The target was CRISPR type III A-associated protein Csm2 from Chloroflexota, or possibly one domain of it.

Target sequence: MELTAKDWAKAEAIARELAHDVDRNELGKIVSYARRSRDVGRVIELARGLPASGYVRSGRTRSYLTRIADTLQNNLAGITDGEQALAILAWAFRLMTTYQTELGTRKAQGRKSKRSG

Starting binder: MKKELSKDQKEFYEEVGGSSLTTKDTFEQLVEDSLSEINASNMSPSVKKGVKNYIKLLKELGINPEVTKQLEKKIQ

Backbone model:
């Protein structure tokens, strides 16, 4: 499906929000589930439920999943077209990785350490 | 209260939660979807830059070179 200008803007907003605090591999796993399940509500349920489930032993990974769940609930739960919401999520993941890794992105979190905040 | 995961959610996470699925693997799942989704006329300048950087990353990772070339043409 083709994304609208509003869809692209939402994907960018999600990507920027998550790039700061979330490991892209964890979001990538959530996106893979989204493609399989085709249901953004079930995707949010997975991210929300995993931290308390006993399946995730790393406190860091539990924190990533909680932030994913919050961000997706806040940005995607109101979208009536489920395929649209999934495409937005998948583009947020793709854009997020470019912000975190290298190609022209200079806002890597290491530069903010002198403010500690 | 949604504190219990469904069977398919548990099975999914048992399959991939141990880090068997990487960012590159997920990119490979998504690259063909991008062909129908990209429309440069709908993108702000910052979104277009981000999409171009994603396509550049696909090239560097060697992911689906034929489709990646088509994506380059579409983002122009």
């Amino acid at each position: 499906m083709e994304l609208t200008a509003k869809d692209w803007a939402k994907a960018e907003a999600i990507a920027r929000e998550l790039a700061h605090d979330v490991d892209r591999n964890e979001l990538g796993k959530i996106v893979s589930y989204a493609r399989r399940s085709r249901d953004v509500g079930r995707v949010i349920e997975l991210a929300r439920g995993l931290p308390a489930s006993g399946y995730v032993r790393s406190g860091r990974t539990r924190s990533y999943l909680t932030r994913i769940a919050d961000t997706l609930q806040n940005n995607l739960a109101g979208i009536t077209d489920g395929e649209q919401a999934l495409a937005i999520l998948a583009w947020a993941f793709r854009l997020m990785t470019t912000y975190q890794t290298e190609l022209g992105t200079r806002k890597a979190q290491g530069r903010k350490s002198k403010r500690s905040g | 209260m949604k504190k219990e995961l469904s069977k398919d959610q548990k099975e999914f996470y048992e399959e991939v939660g141990g880090s068997s699925l990487t960012t590159k693997d997920t990119f490979e799942q998504l690259v063909e979807d991008s062909l129908s989704e990209i429309n440069a006329s709908n993108m702000s300048p910052s979104v277009k830059k981000g999409v171009k950087n994603y396509i550049k990353l696909l090239k560097e990772l060697g992911i689906n070179p034929e489709v990646t070339k088509q994506l380059e043409k579409k983002i122009q």

All structures and effects described here were computed, and remain likely but unverified predictions.

## Variant 1

The binder received Val47Phe, Asn53Glu and Tyr54Phe in its third helix. Val47 had touched target Trp8 and Glu12, Asn53 target Thr98, and Tyr54 target Trp91 and Arg94. Predicted recognition was far poorer than in the starting design, which remained the incumbent. Phe47 traded target Glu12 for Trp91, Phe54 kept its partners, and Glu53 sat near target Glu102. Charge repulsion and extra bulk may both have hurt.

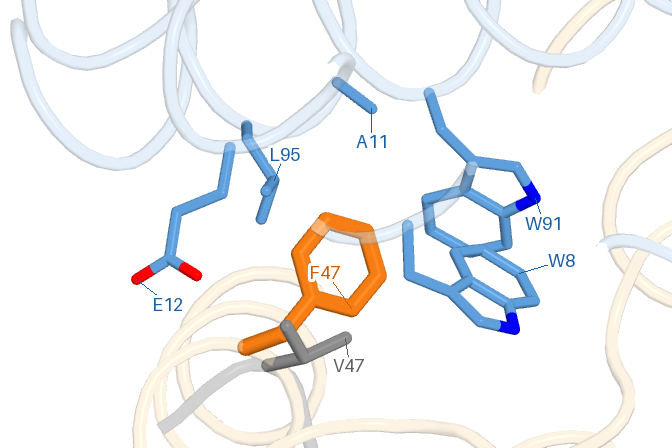
Val47Phe near target Trp8, Glu12 and Trp91, with the old side chain gray, the new one orange and target residues blue. Dashes in these pictures mark polar contacts in a single prediction; the text follows the consensus of the predictions, so the two can differ.

## Variant 2

The swaps were Tyr13Phe, Thr23Ser and Leu30Tyr. Tyr13 had rested on target Leu50, Tyr55 and Val56, Thr23 on target Asn25 and Phe93, and Leu30 among target Val31, Arg35, Ala90, Phe93 and Arg94. The modelled grip loosened. Phe13 and Ser23 kept their neighbours, but Tyr30 lost target Val31, Ala90 and Phe93, suggesting that its rigid ring fitted this nonpolar patch poorly.

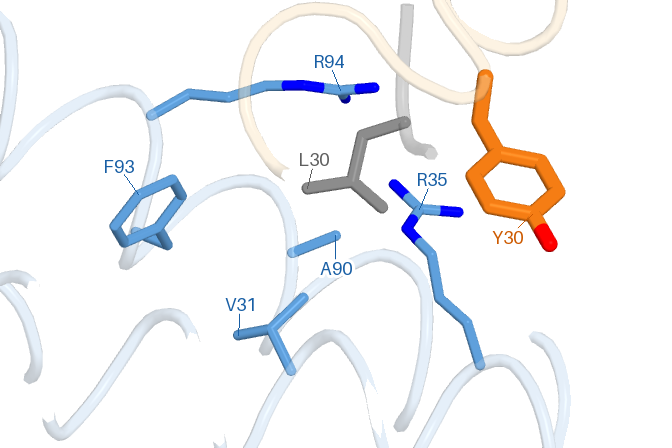
Leu30Tyr with target Val31, Arg35, Ala90, Phe93 and Arg94.

## Variant 3

This variant combined Lys3Arg, Glu15His and Tyr54Trp. Lys3 had no lasting contact, Glu15 formed a salt bridge with target Arg36, and Tyr54 lay against target Trp91 and Arg94. The binder was predicted to attach more firmly, and all three swaps entered the incumbent.

Arg3 only grazed target Tyr55. His15 lay against target Lys29 and Tyr33, hydrogen-bonding to the Lys29 backbone and Arg36. Trp54 offered the same partners a broader ring, and binder Phe12 reached target Leu65. Fuller packing probably helped, though no swap could be credited alone.

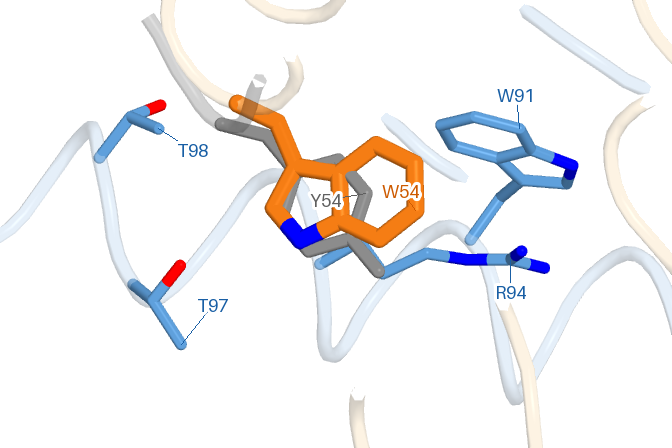
Tyr54Trp beside target Trp91, Arg94, Thr97 and Thr98.

## Variant 4

Next came Phe12Glu, Ser19Asn and Asn39Trp. Phe12, in the binder's first helix, had filled a pocket of target Ile30, Tyr33, Leu46, Ala47, Leu50 and Leu65. Ser19 had hydrogen-bonded to target Lys29, and Asn39 to target Glu2. Affinity probably sank far below the incumbent's. Glu12 kept only target Tyr33 and paired with Arg36, while Asn19 and Trp39 lost the hydrogen bonds. The new salt bridge likely could not repay emptying a hydrophobic pocket.

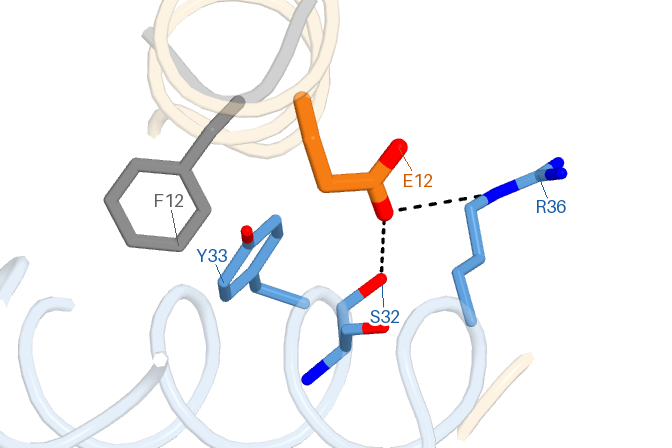
Phe12Glu with target Ser32, Tyr33 and Arg36, the old binder laid onto the new pose.

## Variant 5

Phe12Tyr, His15Glu and Leu21Val replaced the pocket residue and two binder residues touching target Lys29. On this prediction, binding was weaker. Tyr12 left the pocket's aliphatic residues and hydrogen-bonded to target Ser32 and the backbone of Lys29 and Tyr33. Glu15 and Val21 made only glancing contacts. The added hydroxyl may have favoured polar surroundings over burial.

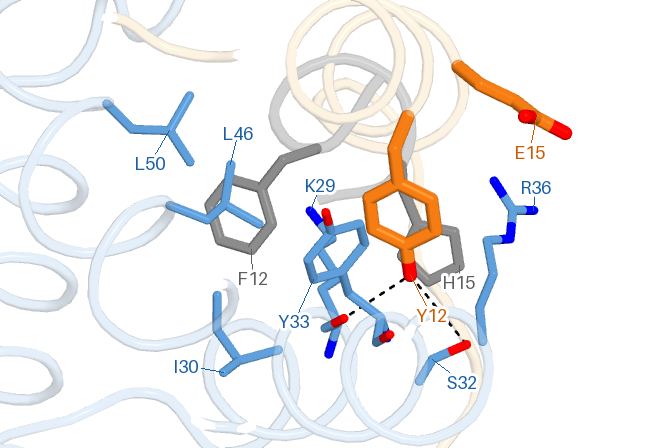
Phe12Tyr and His15Glu with target Lys29, Ser32, Tyr33, Arg36 and Leu46.

## Variant 6

Here Phe12Tyr came with Ser34Tyr and Ser44Asn. Phe12 had occupied the pocket, Ser34 had touched target Trp91 and hydrogen-bonded to Arg94, and Ser44 had brushed target Glu12. Predicted recognition was much poorer than the incumbent's. The binder could not be placed reliably, so contacts offered no explanation. Crowding at position 34 may have compounded a polar group at 12.

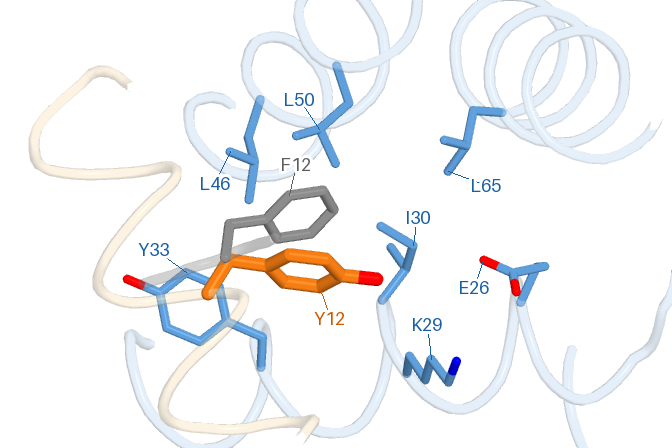
Phe12Tyr with target Ile30, Tyr33, Leu46, Leu50 and Leu65.

## Variant 7

The swaps were Leu21Ile, Thr26Val and Phe27Asp. Leu21 had touched target Lys29. In the binder's second helix, Thr26 had hydrogen-bonded to the backbone of target Gly28 and touched Val31 and Phe93, while Phe27 lay on target Phe93 and Thr97. The modelled grip tightened, and this variant became the incumbent.

Ile21 made only light contacts. Val26 gave up the hydrogen bond but kept its neighbours, and Asp27 formed a salt bridge with target Arg24 while still touching Phe93. A nonpolar group in a nonpolar spot and an acid beside an arginine plausibly both contributed.

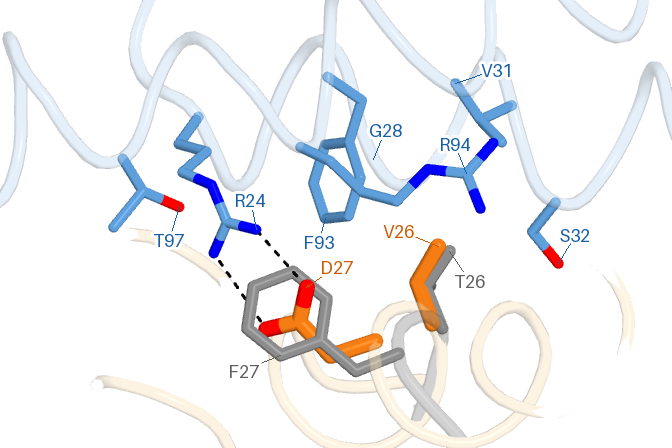
Thr26Val and Phe27Asp with target Arg24, Gly28, Val31 and Phe93.

## Variant 8

This variant carried Leu5His, Phe12Leu and Ser36Asn. Leu5 had touched target Leu50 and Tyr55, Phe12 the pocket, and Ser36 the backbone of target Met1. The binder was expected to attach about as firmly, so the incumbent stayed. His5 and Asn36 made only faint contacts, but Leu12 held target Tyr33, Leu46, Ala47 and Leu50. The pocket apparently needed hydrophobic bulk more than an aromatic ring.

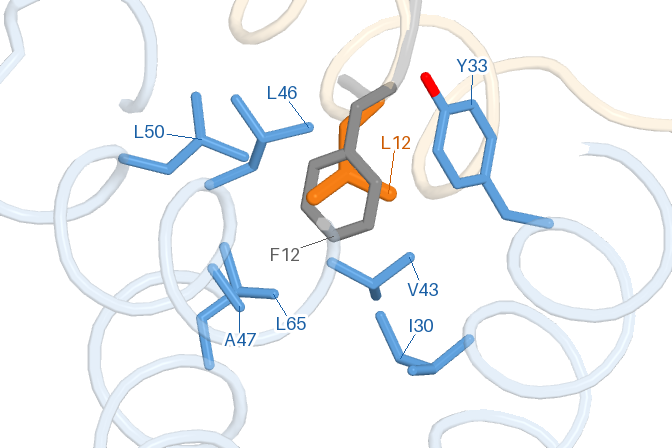
Phe12Leu among target Tyr33, Leu46, Ala47 and Leu50.

## Variant 9

Phe12Lys, His15Glu and Ile21Tyr came together. Phe12 had filled the pocket, His15 had lain on target Lys29, Ser32 and Tyr33, and Ile21 had skimmed target Asn25, Lys29 and Ser32. Predicted affinity sank well below the incumbent's. Lys12 merely grazed target Arg36 and Glu15 lost steady contact, although Tyr21 hydrogen-bonded to the backbone of target Asn25 and Lys29. The pocket seemed to reject either charge.

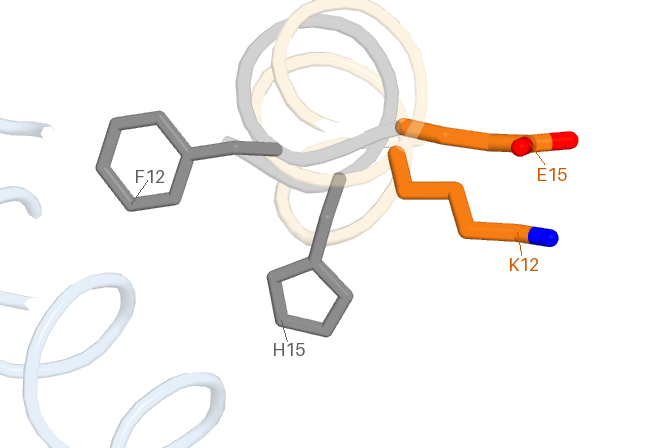
Phe12Lys and His15Glu, with the old binder laid onto the new pose and no target residue near enough to draw.

## Variant 10

The binder received Lys2Ala, Glu37Arg and Asn42Asp. Lys2 had no steady partner. Glu37 had touched target Leu3, hydrogen-bonded to Trp91 and paired with Arg94, while Asn42 had bonded to the backbone of target Leu3. Binding was computed to be weaker. Ala2 stayed free, Arg37 touched only target Ala87, and Asp42 only target Ala5. Reversing the charge beside target Arg94 probably dismantled that network.

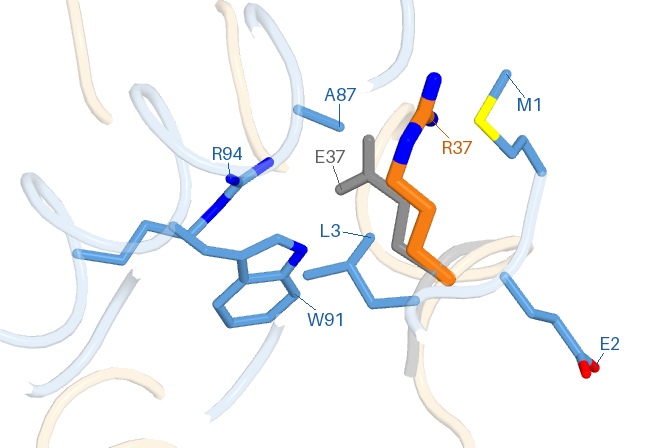
Glu37Arg with target Leu3, Ala87, Trp91 and Arg94.

## Variant 11

The swaps were Gln29Lys, Leu30Met and Asn42Leu. Gln29's backbone had bonded to target Arg35, Leu30 had nestled among target Arg35, Ala90, Phe93 and Arg94, and Asn42 had met target Leu3 and Thr4. Predicted recognition about equalled the incumbent's, and nothing was kept. Lys29 and Met30 preserved their contacts, while Leu42 shifted to target Ala5. Flexible methionine apparently fitted where tyrosine had not.

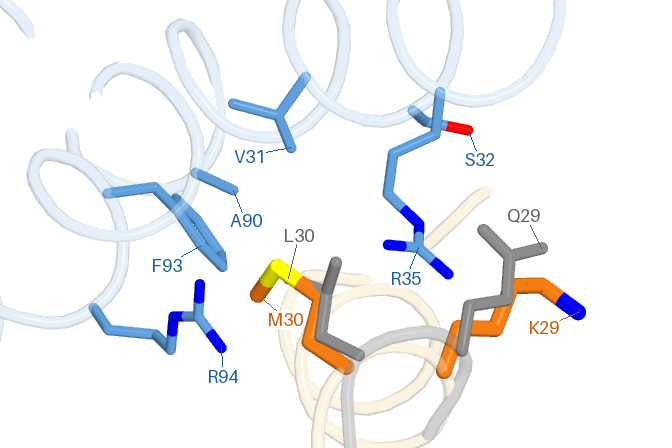
Leu30Met and Gln29Lys with target Arg35, Ala90, Phe93 and Arg94.

## Variant 12

Lys2Thr, Asp8Glu and Glu37Asp changed a free residue and the acids paired with target Arg42 and Arg94, respectively. The modelled grip neither tightened nor loosened appreciably. Thr2 stayed free and Glu8 kept its salt bridge. The shorter Asp37 lost its own, but retained target Leu3 and the hydrogen bond to Trp91, and bonded to the Met1 backbone. Those contacts may have sufficed.

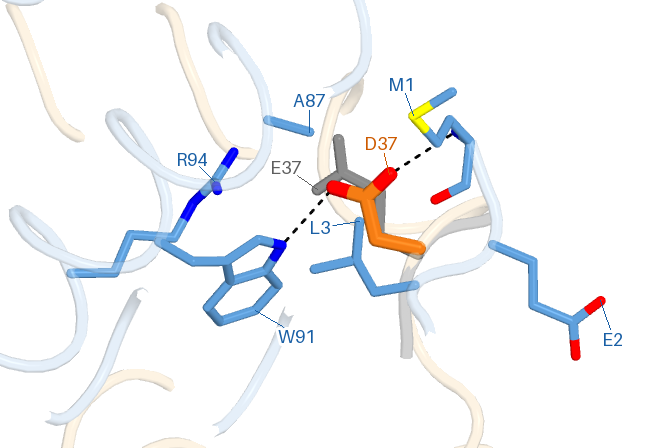
Glu37Asp with target Met1, Leu3, Trp91 and Arg94.

## Variant 13

This variant combined Met1Thr, Lys2His and Asn39Leu. Binder Met1 had brushed target Ser53, Lys2 had no partner, and Asn39 had hydrogen-bonded to target Glu2. Attachment was predicted to be about equally firm. Thr1 and His2 made no lasting contact, and Leu39 touched target Glu2 without the bond, which therefore seemed dispensable.

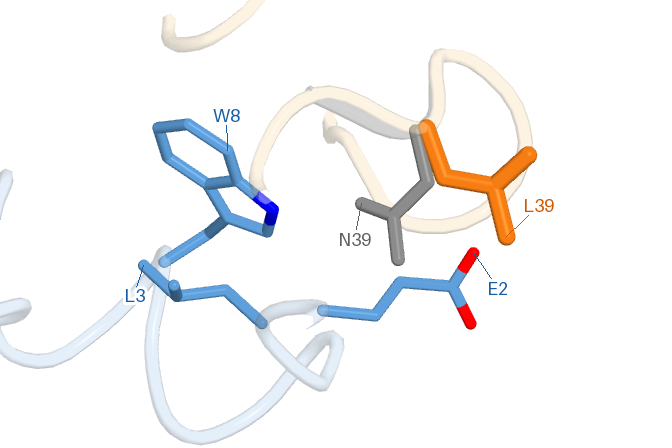
Asn39Leu near target Glu2, Leu3 and Trp8.

## Variant 14

Next came Asp27His, Asp33Thr and Val51Ile. Asp27 had paired with target Arg24, Asp33 with target Arg35, and Val51 had rested on target Trp8 and Trp91. Affinity probably fell below the incumbent's. His27 lay on target Phe93 and Arg94, Thr33 grazed Arg94, and Ile51 kept both tryptophans. Losing two salt bridges was the likeliest cause, though their shares could not be separated.

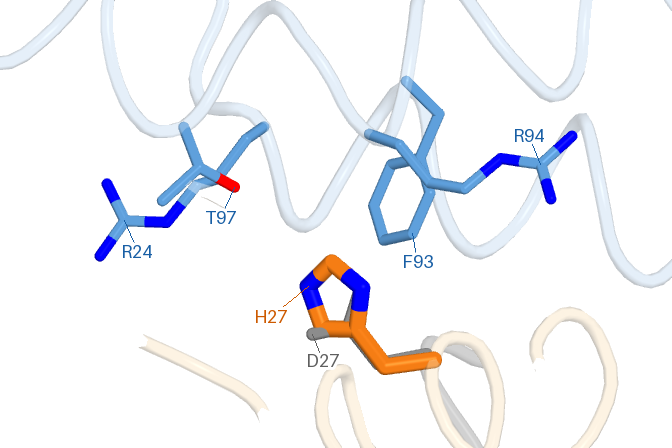
Asp27His with target Arg24, Phe93 and Arg94.

## Variant 15

The swaps were His15Ile, Asn42Leu and Lys56Tyr. His15 had lain on target Lys29, Ser32 and Tyr33, Asn42 had met target Leu3 and Thr4, and Lys56 had no partner. On this prediction, binding was essentially no different. Ile15 kept target Lys29 and Tyr33 without histidine's hydrogen bond, Leu42 touched only lightly, and Tyr56 stayed free. Packing seemed to be what position 15 needed.

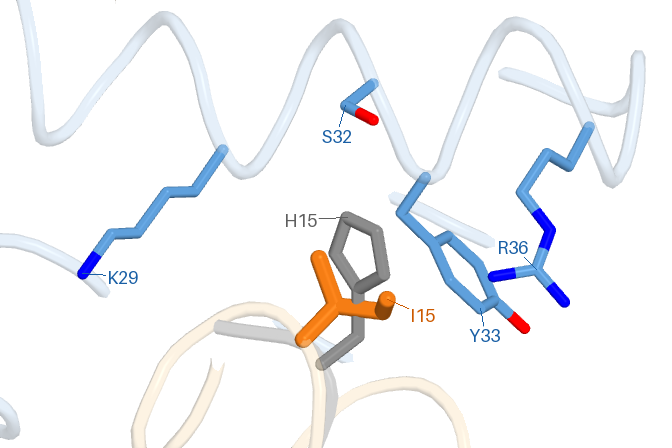
His15Ile with target Lys29, Ser32, Tyr33 and Arg36.

## Variant 16

Ser6Thr, Ile21Tyr and Ser44Asn altered binder loop residues that had only brushed the target: Ser6 at Arg42, Ile21 around Lys29, and Ser44 at Glu12. Computed recognition roughly matched the incumbent's. Thr6 and Tyr21 remained marginal, and Asn44 hydrogen-bonded to target Glu12. Contacts lost elsewhere may have offset that gain.

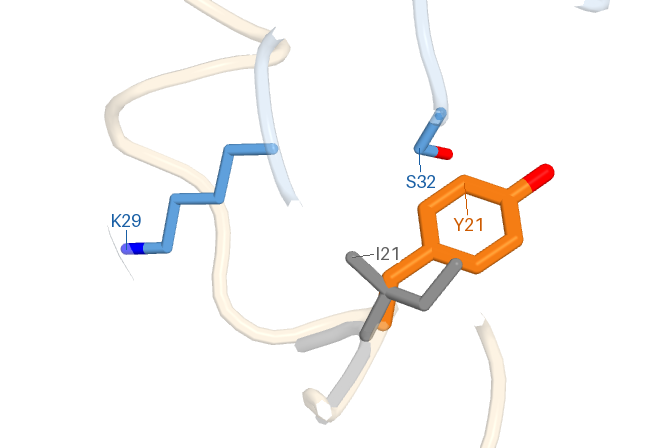
Ile21Tyr near target Lys29 and Ser32.

## Variant 17

The binder received Glu37Met, Asn53Pro and Lys56Tyr. Glu37 had linked target Leu3, Trp91 and Arg94, Asn53 had hydrogen-bonded to target Thr98, and Lys56 was free. The predicted grip loosened sharply. Met37 lay on target Trp8 and Trp91 without polar bonds, Pro53 hardly reached Thr98, and Tyr56 stayed free. Losing the acid probably hurt, and proline may have distorted the third helix.

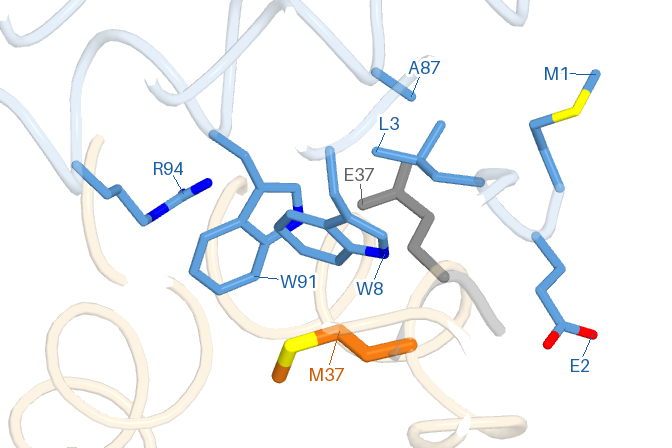
Glu37Met with target Leu3, Trp8, Trp91 and Arg94.

## Variant 18

This variant carried Lys2Arg, Gln9Tyr and Val51Ala. Lys2 was free, Gln9 had touched target Leu46, and Val51 target Trp8 and Trp91. The binder was expected to attach with much the same firmness. Arg2 grazed target Tyr55, Tyr9 added target Gly49, Leu50 and a hydrogen bond to the Glu45 backbone, and Ala51 lost target Trp8. Gains and losses may have cancelled.

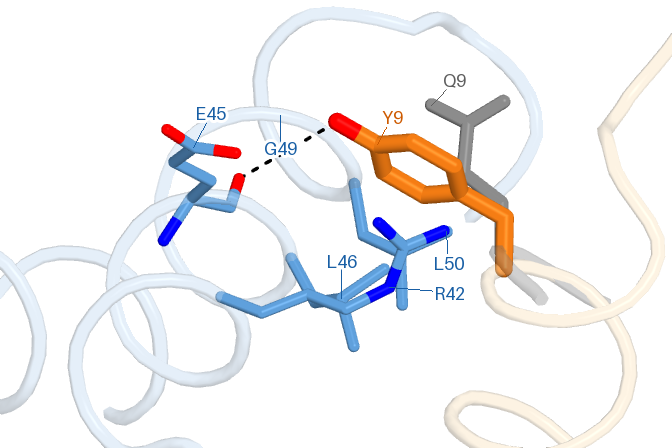
Gln9Tyr with target Glu45, Leu46, Gly49 and Leu50.

## What the target wanted

The best design was variant 7, carrying Lys3Arg, Glu15His, Leu21Ile, Thr26Val, Phe27Asp and Tyr54Trp. It had a confidently modelled interface and was predicted to bind better than the start.

Final binder: MKRELSKDQKEFYEHVGGSSITTKDVDEQLVEDSLSEINASNMSPSVKKGVKNWIKLLKELGINPEVTKQLEKKIQ

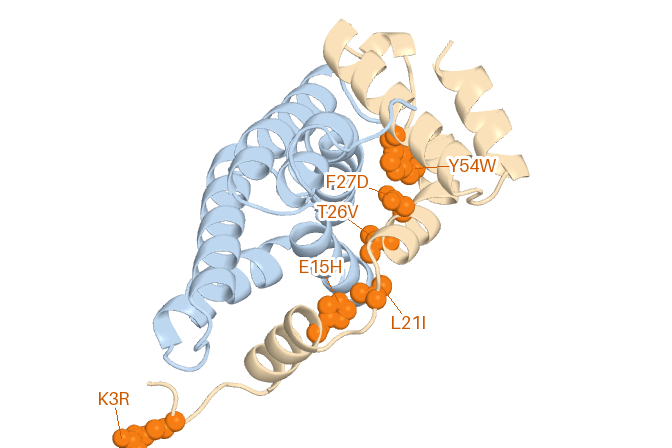
The whole final complex, with the target pale blue, the binder pale orange and side chains that differ from the start as orange spheres.

The predictions favoured hydrophobic anchors flanked by acids, though swaps always came in threes, so single-position preferences were inferences. Binder position 12 suited Phe or Leu in the pocket around target Tyr33, Leu46 and Leu50, with His or Ile at 15 against target Lys29 and Tyr33. Val26 and Leu or Met at 30 covered target Phe93, while Trp54 lay against target Trp91 and Arg94. Acids at 8, 27, 33 and 37 complemented target Arg42, Arg24, Arg35 and Arg94, with the hydrogen bond from 37 to Trp91 apparently mattering more than its salt bridge. Binder positions 1, 2 and 56 seemed to offer little.

The predictions argued against charge or tyrosine at 12, tyrosine at 30, and removing the acid at 37 or those at 27 and 33 together. Less certainly, they disfavoured Glu at 15, large rings at 34 or 47, and Glu or Pro at 53.